The target is the tail terminator from Microbacterium.

Target sequence: MADAPANLTLDVELTTRLAEILGRVPTFAWRPQGPAYQSSEVAIFYGRILDTPDRAIAVRVYSPVDEPHLSRRRVQFHVRGRRDDIADADRLADVLFLVLDNRLRGDGIASITRTSSSQLGADKTGREERTENYLITLDNLEASS

Starting binder sequence: MTREEVLNSPAYKELKRRVEALEPIDRDVYRQLMADLDAVQTPEDVEDVRRYYLAFIILYRAQ

Backbone model:
């Protein structure tokens, strides 16, 4: 079903690719078309987290920067940990860093680097939230044709 | 490095041993990481699988 290579300079394409990459992490799951996520999973969402499951990471691309020979994209991961475990969001953020920082070279991505993190505090049900911001540099794929 | 050299490297062998120990713990993760190890071509591929293994360990030990 895949026909043309994704154009990762497009926000939807990049966001989806990042969600697919995260879905390969053990315990993480990316199922945008179902079935529903299990409570034991860390659910990956496009754009915003939903109320279930407790552990969730949403991917959102923002503030694009395009230069003549270089495309850069800022990506935010909105992370929510399990109930009444303040460290759980930190663990999920650590896993993101372990998997993403300086690792995803190739497939149109030249580099991925964490640029900042913010603690958001717990929601009403005691689930801690964080944002993790990354800078992505995209390959120039216009070498031929 | 050739693929043969990578598969014979201490890093690959140690990681494979650790992943094999996952079978009684989580069979799905074991199968996923074994498939990833079978697809290894470069030392960089080994490091990628190692990071997925460590990600699982971090999350498993917090359970």
């Amino acid at each position: 079903m895949a026909d043309a290579p994704a154009n990762l300079t497009l926000d939807v394409e990049l966001t989806t690719r990042l969600a697919e990459i995260l879905g390969r992490v053990p315990t993480f799951a990316w199922r945008p078309q179902g079935p529903a996520y299990q409570s034991s999973e860390v659910a990956i969402f496009y754009g915003r987290i939903l109320d279930t499951p407790d552990r969730a990471i949403a991917v959102r691309v923002y503030s694009p920067v395009d230069e003549p020979h270089l495309s850069r994209r800022r990506v935010q991961f909105h992370v929510r940990g399990r109930r009444d475990d303040i460290a759980d969001a930190d663990r999920l953020a650590d896993v993101l860093f372990l998997v993403l920082d300086n690792r995803l070279r190739g497939d149109g991505i030249a580099s991925i680097t964490r640029t900042s993190s913010s603690q958001l505090g717990a929601d009403k049900t005691g689930r801690e939230e964080r944002t993790e911001n990354y800078l992505i540099t995209l390959d120039n794929l216009e070498a031929s044709s | 490095m050739t693929r043969e050299e990578v598969l014979n490297s201490p890093a690959y062998k140690e990681l494979k041993r650790r992943v094999e120990a996952l079978e009684p713990i989580d069979r799905d993760v074991y199968r996923q990481l074994m498939a990833d190890l079978d697809a290894v071509q470069t030392p960089e591929d080994v490091e990628d699988v190692r990071r997925y293994y460590l990600a699982f360990i971090i999350l498993y030990r917090a359970q």

All structures and outcomes here are computed predictions, not laboratory measurements.

Consider a mutant with two changes in the binder's last helix, arginine 51 to serine and isoleucine 58 to methionine. Arg51 hydrogen-bonds to the backbone of the target's Leu98 and lies against Leu98 and Arg103, while Ile58 rests on the target's Arg91 and Val95. The pair is predicted to leave binding about the same, so the starting design remains the running best. Ser51 only grazes the target, and Met58 meets its Asp94. Losing the hydrogen bond may be offset by relieving repulsion from the target's Arg103.

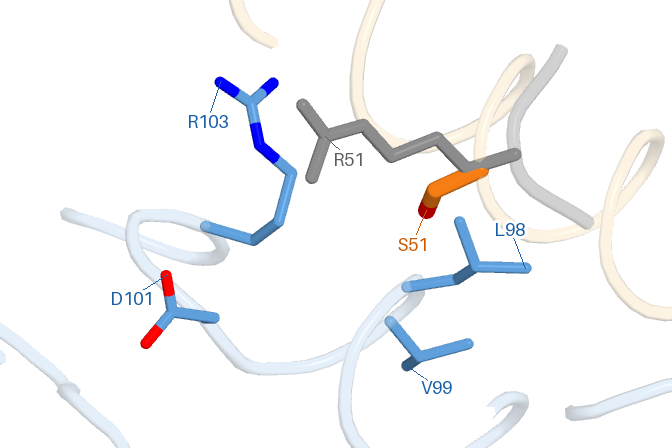
Arginine 51 to serine near the target's Leu98, Val99, Asp101 and Arg103, with the old side chain gray, the new one orange and target residues blue. In every panel, a dashed line is a polar contact in that particular model; the description keeps to bonds found in a majority of the models.

The next mutant changes isoleucine 58 to lysine and glutamine 63 to valine. Ile58 sits on the target's Arg91 and Val95, and Gln63, the binder's last residue, brushes the target's Arg55 and Arg82. Predicted binding after these mutations is far weaker, and the binder cannot be placed reliably. A positive charge between an arginine and a valine is a plausible cause, though the mutations are not tested separately.

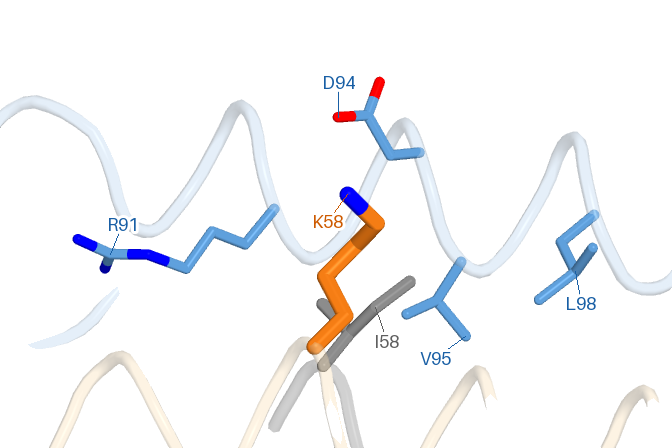
Isoleucine 58 to lysine, with the target's Arg91, Asp94, Val95 and Leu98.

A mutant built from the running best changes glutamate 47 to aspartate and leucine 54 to methionine. Glu47 has no consistent partner, and Leu54 just reaches the target's Leu98. It is the stronger predicted binder and becomes the running best. Asp47 forms a salt bridge with the target's Arg103, and the flexible Met54 settles against Leu98. Either contact could account for the gain.

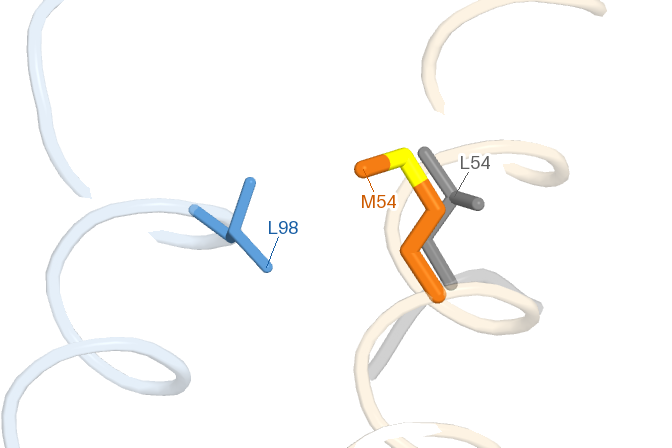
Leucine 54 to methionine beside the target's Leu98.

At the end of the last helix, alanine 62 changes to serine. Ala62 touches the target's Arg91 and hydrogen-bonds through its backbone to Arg82. The mutant's predicted affinity decreases, and it is set aside. Ser62 keeps both contacts and adds a hydrogen bond to the target's Arg55, while the binder's Arg51 gains one to the backbone of Asp101. However, the binder's Leu59 leaves the target's Leu92. Perhaps the extra polar bonds do not repay the lost hydrophobic contact.

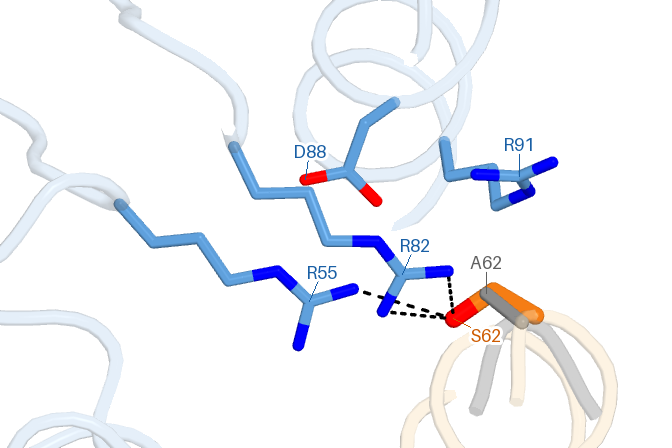
Alanine 62 to serine among the target's Arg55, Arg82, Asp88 and Arg91.

Now take isoleucine 58 to lysine together with leucine 59 to phenylalanine. Ile58 covers the target's Arg91 and Val95, and Leu59 nestles among its Thr27, Phe28, Leu92 and Val95. This combination is predicted to worsen binding greatly, and yields no trustworthy complex. Lys58 has now appeared in two such mutants, which strengthens the suspicion against it, although the larger ring at 59 may also crowd its site.

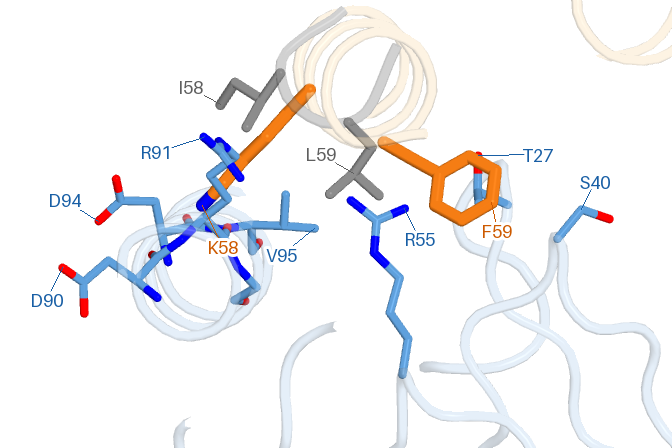
Leucine 59 to phenylalanine and isoleucine 58 to lysine, overlaid on the earlier pose near the target's Thr27, Arg91, Leu92 and Val95.

The binder's Asp48 forms salt bridges with the target's Arg103 and Arg105. After changing aspartate 48 to tyrosine, computed binding is weaker, and the aspartate stays. Tyr48 leans on Arg103 and hydrogen-bonds to the backbone of the target's Leu104, while the binder's Leu59 again loses Leu92. A neutral ring probably cannot replace a negative charge facing this arginine-bearing loop.

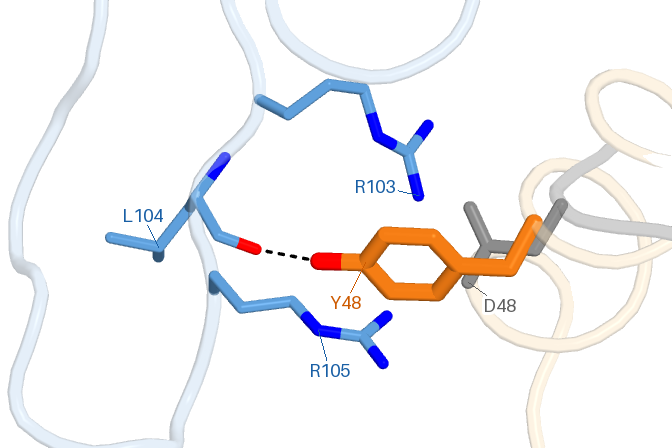
Aspartate 48 to tyrosine, with the target's Arg103, Leu104 and Arg105.

Changing tyrosine 52 to leucine in the running best replaces a ring that contacts the target's Pro26 and Val99. The mutant is expected to be the stronger binder, and it takes over as the running best. Leu52 lies against the target's Val25 and Pro26. A compact, wholly nonpolar side chain may fit this hydrophobic loop better than a long ring tipped with a hydroxyl.

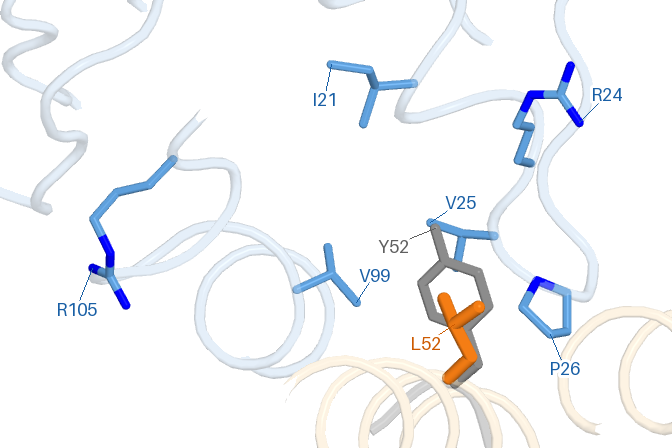
Tyrosine 52 to leucine, with target residues including Val25, Pro26 and Val99.

Next come methionine 54 to threonine and alanine 62 to methionine. Met54 by now only skims the target's Leu98, and Ala62 still has its Arg91 contact and backbone bond to Arg82. Modelled affinity falls, so neither mutation is kept. Thr54 does contact Leu98, but Met62 loses the backbone bond and makes only glancing contact. Together with the serine result, this suggests that position 62 prefers a very small residue, though Thr54 may contribute.

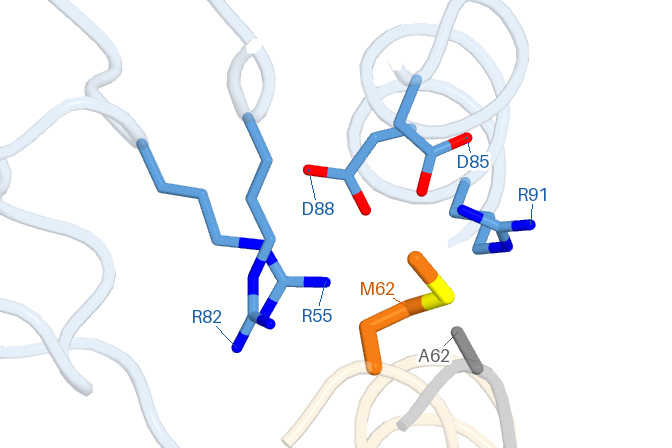
Alanine 62 to methionine near the target's Arg55, Arg82, Asp85, Asp88 and Arg91.

Consider phenylalanine 56 to threonine, which removes a ring resting on the target's Pro26. It is predicted to worsen binding sharply and is dropped. Thr56 hardly reaches the proline, and the binder's Leu59 loses the target's Thr27. The binder's Gln32 picks up a contact with Pro26, evidently without compensating. Aromatic faces stack well against proline rings, and a short side chain likely cannot supply that surface.

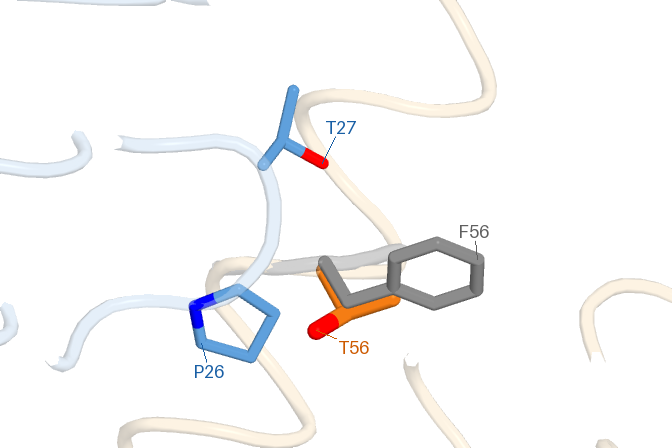
Phenylalanine 56 to threonine beside the target's Pro26 and Thr27.

Isoleucine 58 to phenylalanine again alters the residue lying over the target's Arg91 and Val95. Predicted binding after this mutation is stronger, making it the new running best. Phe58 spans Arg91, Asp94, Val95 and Leu98 along a target helix, and its broad, uncharged face probably buries more of that surface. Contacts shift elsewhere too: the binder's Glu44 and Asp47 now meet the target's Leu104, and Asp47 gives up its salt bridge to Arg103.

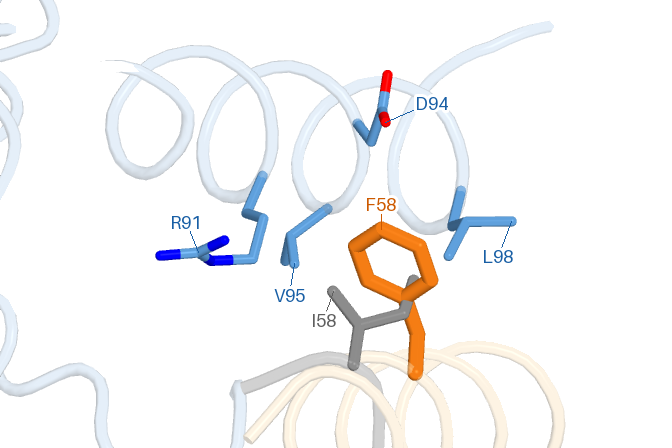
Isoleucine 58 to phenylalanine, with the target's Arg91, Asp94, Val95 and Leu98.

The running best next receives aspartate 47 to glutamate, restoring the original residue where Asp47 touches the target's Leu104. This mutant is by far the weaker predicted binder, so Asp47 stays. Glu47 finds no lasting partner, and the binder's Glu44 also loses Leu104. With charge unchanged, side-chain length appears to matter. This reversal also suggests that Asp47 contributed to the earlier gain it shared with Met54.

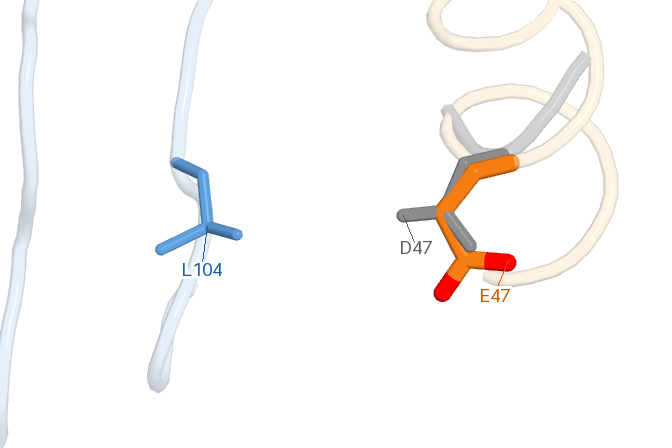
Aspartate 47 to glutamate beside the target's Leu104.

Glutamate 44 to phenylalanine changes the other binder residue touching the target's Leu104. The mutant's computed affinity drops steeply, with no dependable binding arrangement. A ring beside a leucine might seem attractive, but this target loop also carries Arg103 and Arg105. The loss of negative charge or the added bulk could be responsible.

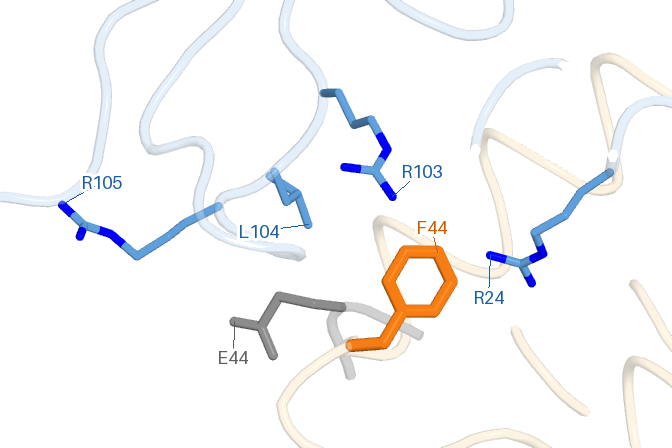
Glutamate 44 to phenylalanine, overlaid on the earlier pose near the target's Arg24, Arg103, Leu104 and Arg105.

Take phenylalanine 56 to methionine, another replacement for the ring on the target's Pro26. The prediction is much poorer binding, and the binder's position becomes uncertain. Methionine is hydrophobic and fairly large, so this result, alongside threonine's, suggests that the flat aromatic shape matters beyond hydrophobicity alone.

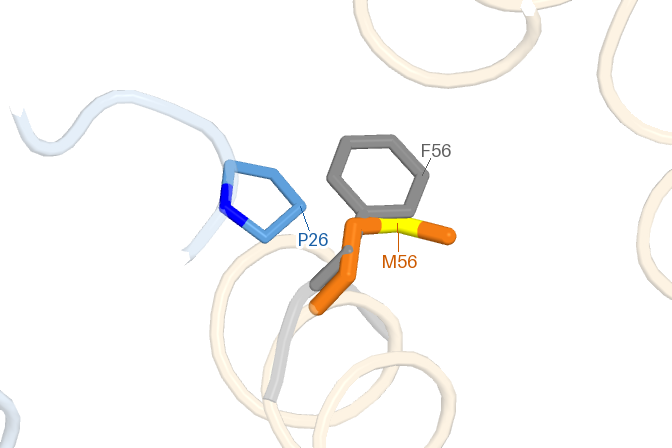
Phenylalanine 56 to methionine beside the target's Pro26.

Methionine 54 to phenylalanine enlarges a binder residue that only brushes the target's Leu98. Binding after the mutation is predicted to be far weaker, and Met54 is retained. Phe54 makes no closer contact with Leu98, so the contacts do not explain the size of the loss. The ring might crowd the binder's own Phe58, one helical turn away.

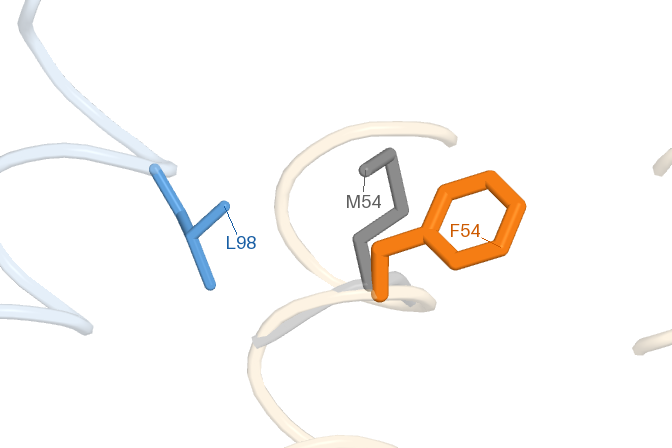
Methionine 54 to phenylalanine beside the target's Leu98.

Another mutant of the running best carries arginine 51 to glutamate. Arg51 now hydrogen-bonds to the backbone of the target's Leu98, Asp101 and Asn102, and lies along Val99 and Arg103. The mutant is a much weaker binder in the prediction, without a credible pose. Glutamate cannot donate those hydrogen bonds and would likely be repelled by backbone carbonyl oxygens. Neutral serine was tolerated earlier alongside Met58, so the reversed charge may matter more than the missing arginine.

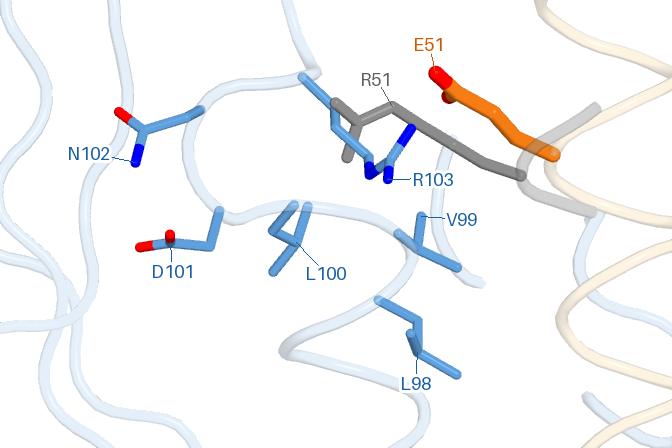
Arginine 51 to glutamate, with the target's Leu98 through Arg103.

Alanine 55 to methionine is then paired with phenylalanine 58 to glutamate. Ala55 lightly touches the target's Val25, Val95, Leu98 and Val99, while Phe58 covers its Arg91, Asp94, Val95 and Leu98. Expected affinity decreases greatly, and no reliable complex emerges. Glu58 would put a charge beside Asp94 and nonpolar side chains, and Met55 may overfill a tight space. Either could be enough.

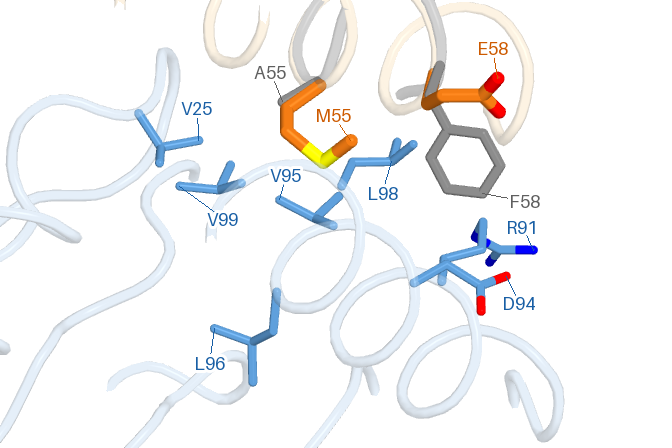
Phenylalanine 58 to glutamate and alanine 55 to methionine, overlaid on the earlier pose near the target's Val25, Asp94, Val95, Leu98 and Val99.

Consider glutamine 32 to leucine with phenylalanine 56 to lysine. Gln32, in the binder's preceding helix, hydrogen-bonds to the backbone of the target's Arg24, and Phe56 lies on Pro26. The pair is predicted to weaken binding severely, leaving the docking unresolved. Leucine's side chain cannot make that hydrogen bond, but the other substitutions at 56 suggest that losing the ring could alone account for the result.

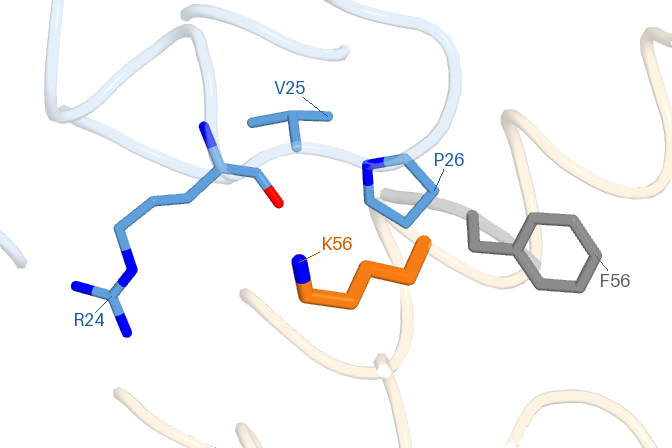
Phenylalanine 56 to lysine, with the target's Arg24, Val25 and Pro26.

Glutamine 32 to valine is combined with alanine 55 to methionine, altering both the bond to the target's Arg24 backbone and the small residue facing its Val25, Val95, Leu98 and Val99. Computed binding is far weaker, again with no convincing placement. The lost hydrogen bond and crowding at 55 are both plausible causes, but neither position is ever changed alone.

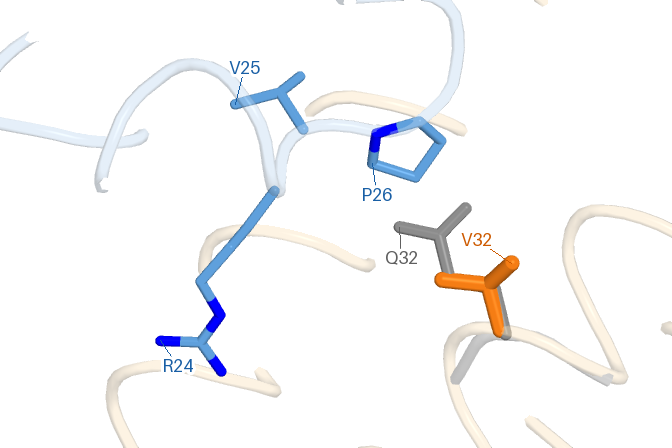
Glutamine 32 to valine, overlaid on the earlier pose near the target's Arg24, Val25 and Pro26.

The best design overall is the one reached with Phe58. It carries glutamate 47 to aspartate, tyrosine 52 to leucine, leucine 54 to methionine and isoleucine 58 to phenylalanine. It is predicted to bind far better than the start, with a confidently modelled interface.

Final binder sequence: MTREEVLNSPAYKELKRRVEALEPIDRDVYRQLMADLDAVQTPEDVDDVRRLYMAFIFLYRAQ

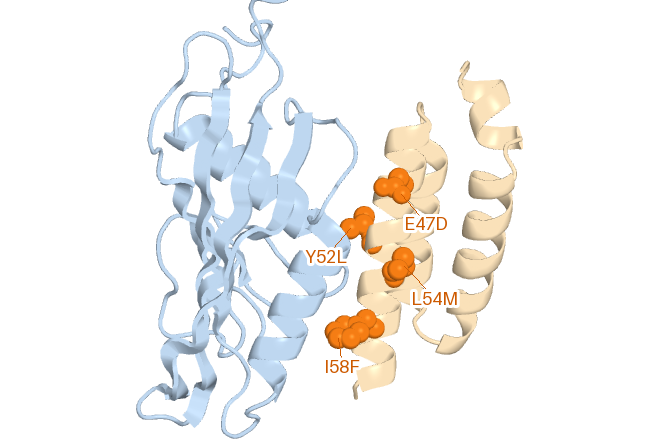
The final complex, with the target pale blue, the binder pale orange and side chains that differ from the start as orange spheres.

The predictions favor a binder whose last helix offers hydrophobic side chains of the right shape. Phe58 spreads over the target's helix from Arg91 to Leu98, with Leu59 beside it on Val95. Leu52 meets the target's Arg24 and Val25, while Phe56 and Val29 cover Pro26. Around this core, they favor Arg51 bonding to the target's backbone at Leu98, Asp101 and Asn102, and acidic residues facing the adjoining loop: Glu44 and the short Asp47 at Leu104, and Asp48 paired with Arg103.

They disfavor losing the ring at binder position 56, adding rings at 44, 48 or 54, lengthening Asp47, making 51 negative, or replacing Ala62 with serine. On weaker evidence from paired mutations, they also favor keeping 58 uncharged, 55 and 62 small, and Gln32 available to hydrogen-bond with the target's Arg24 backbone.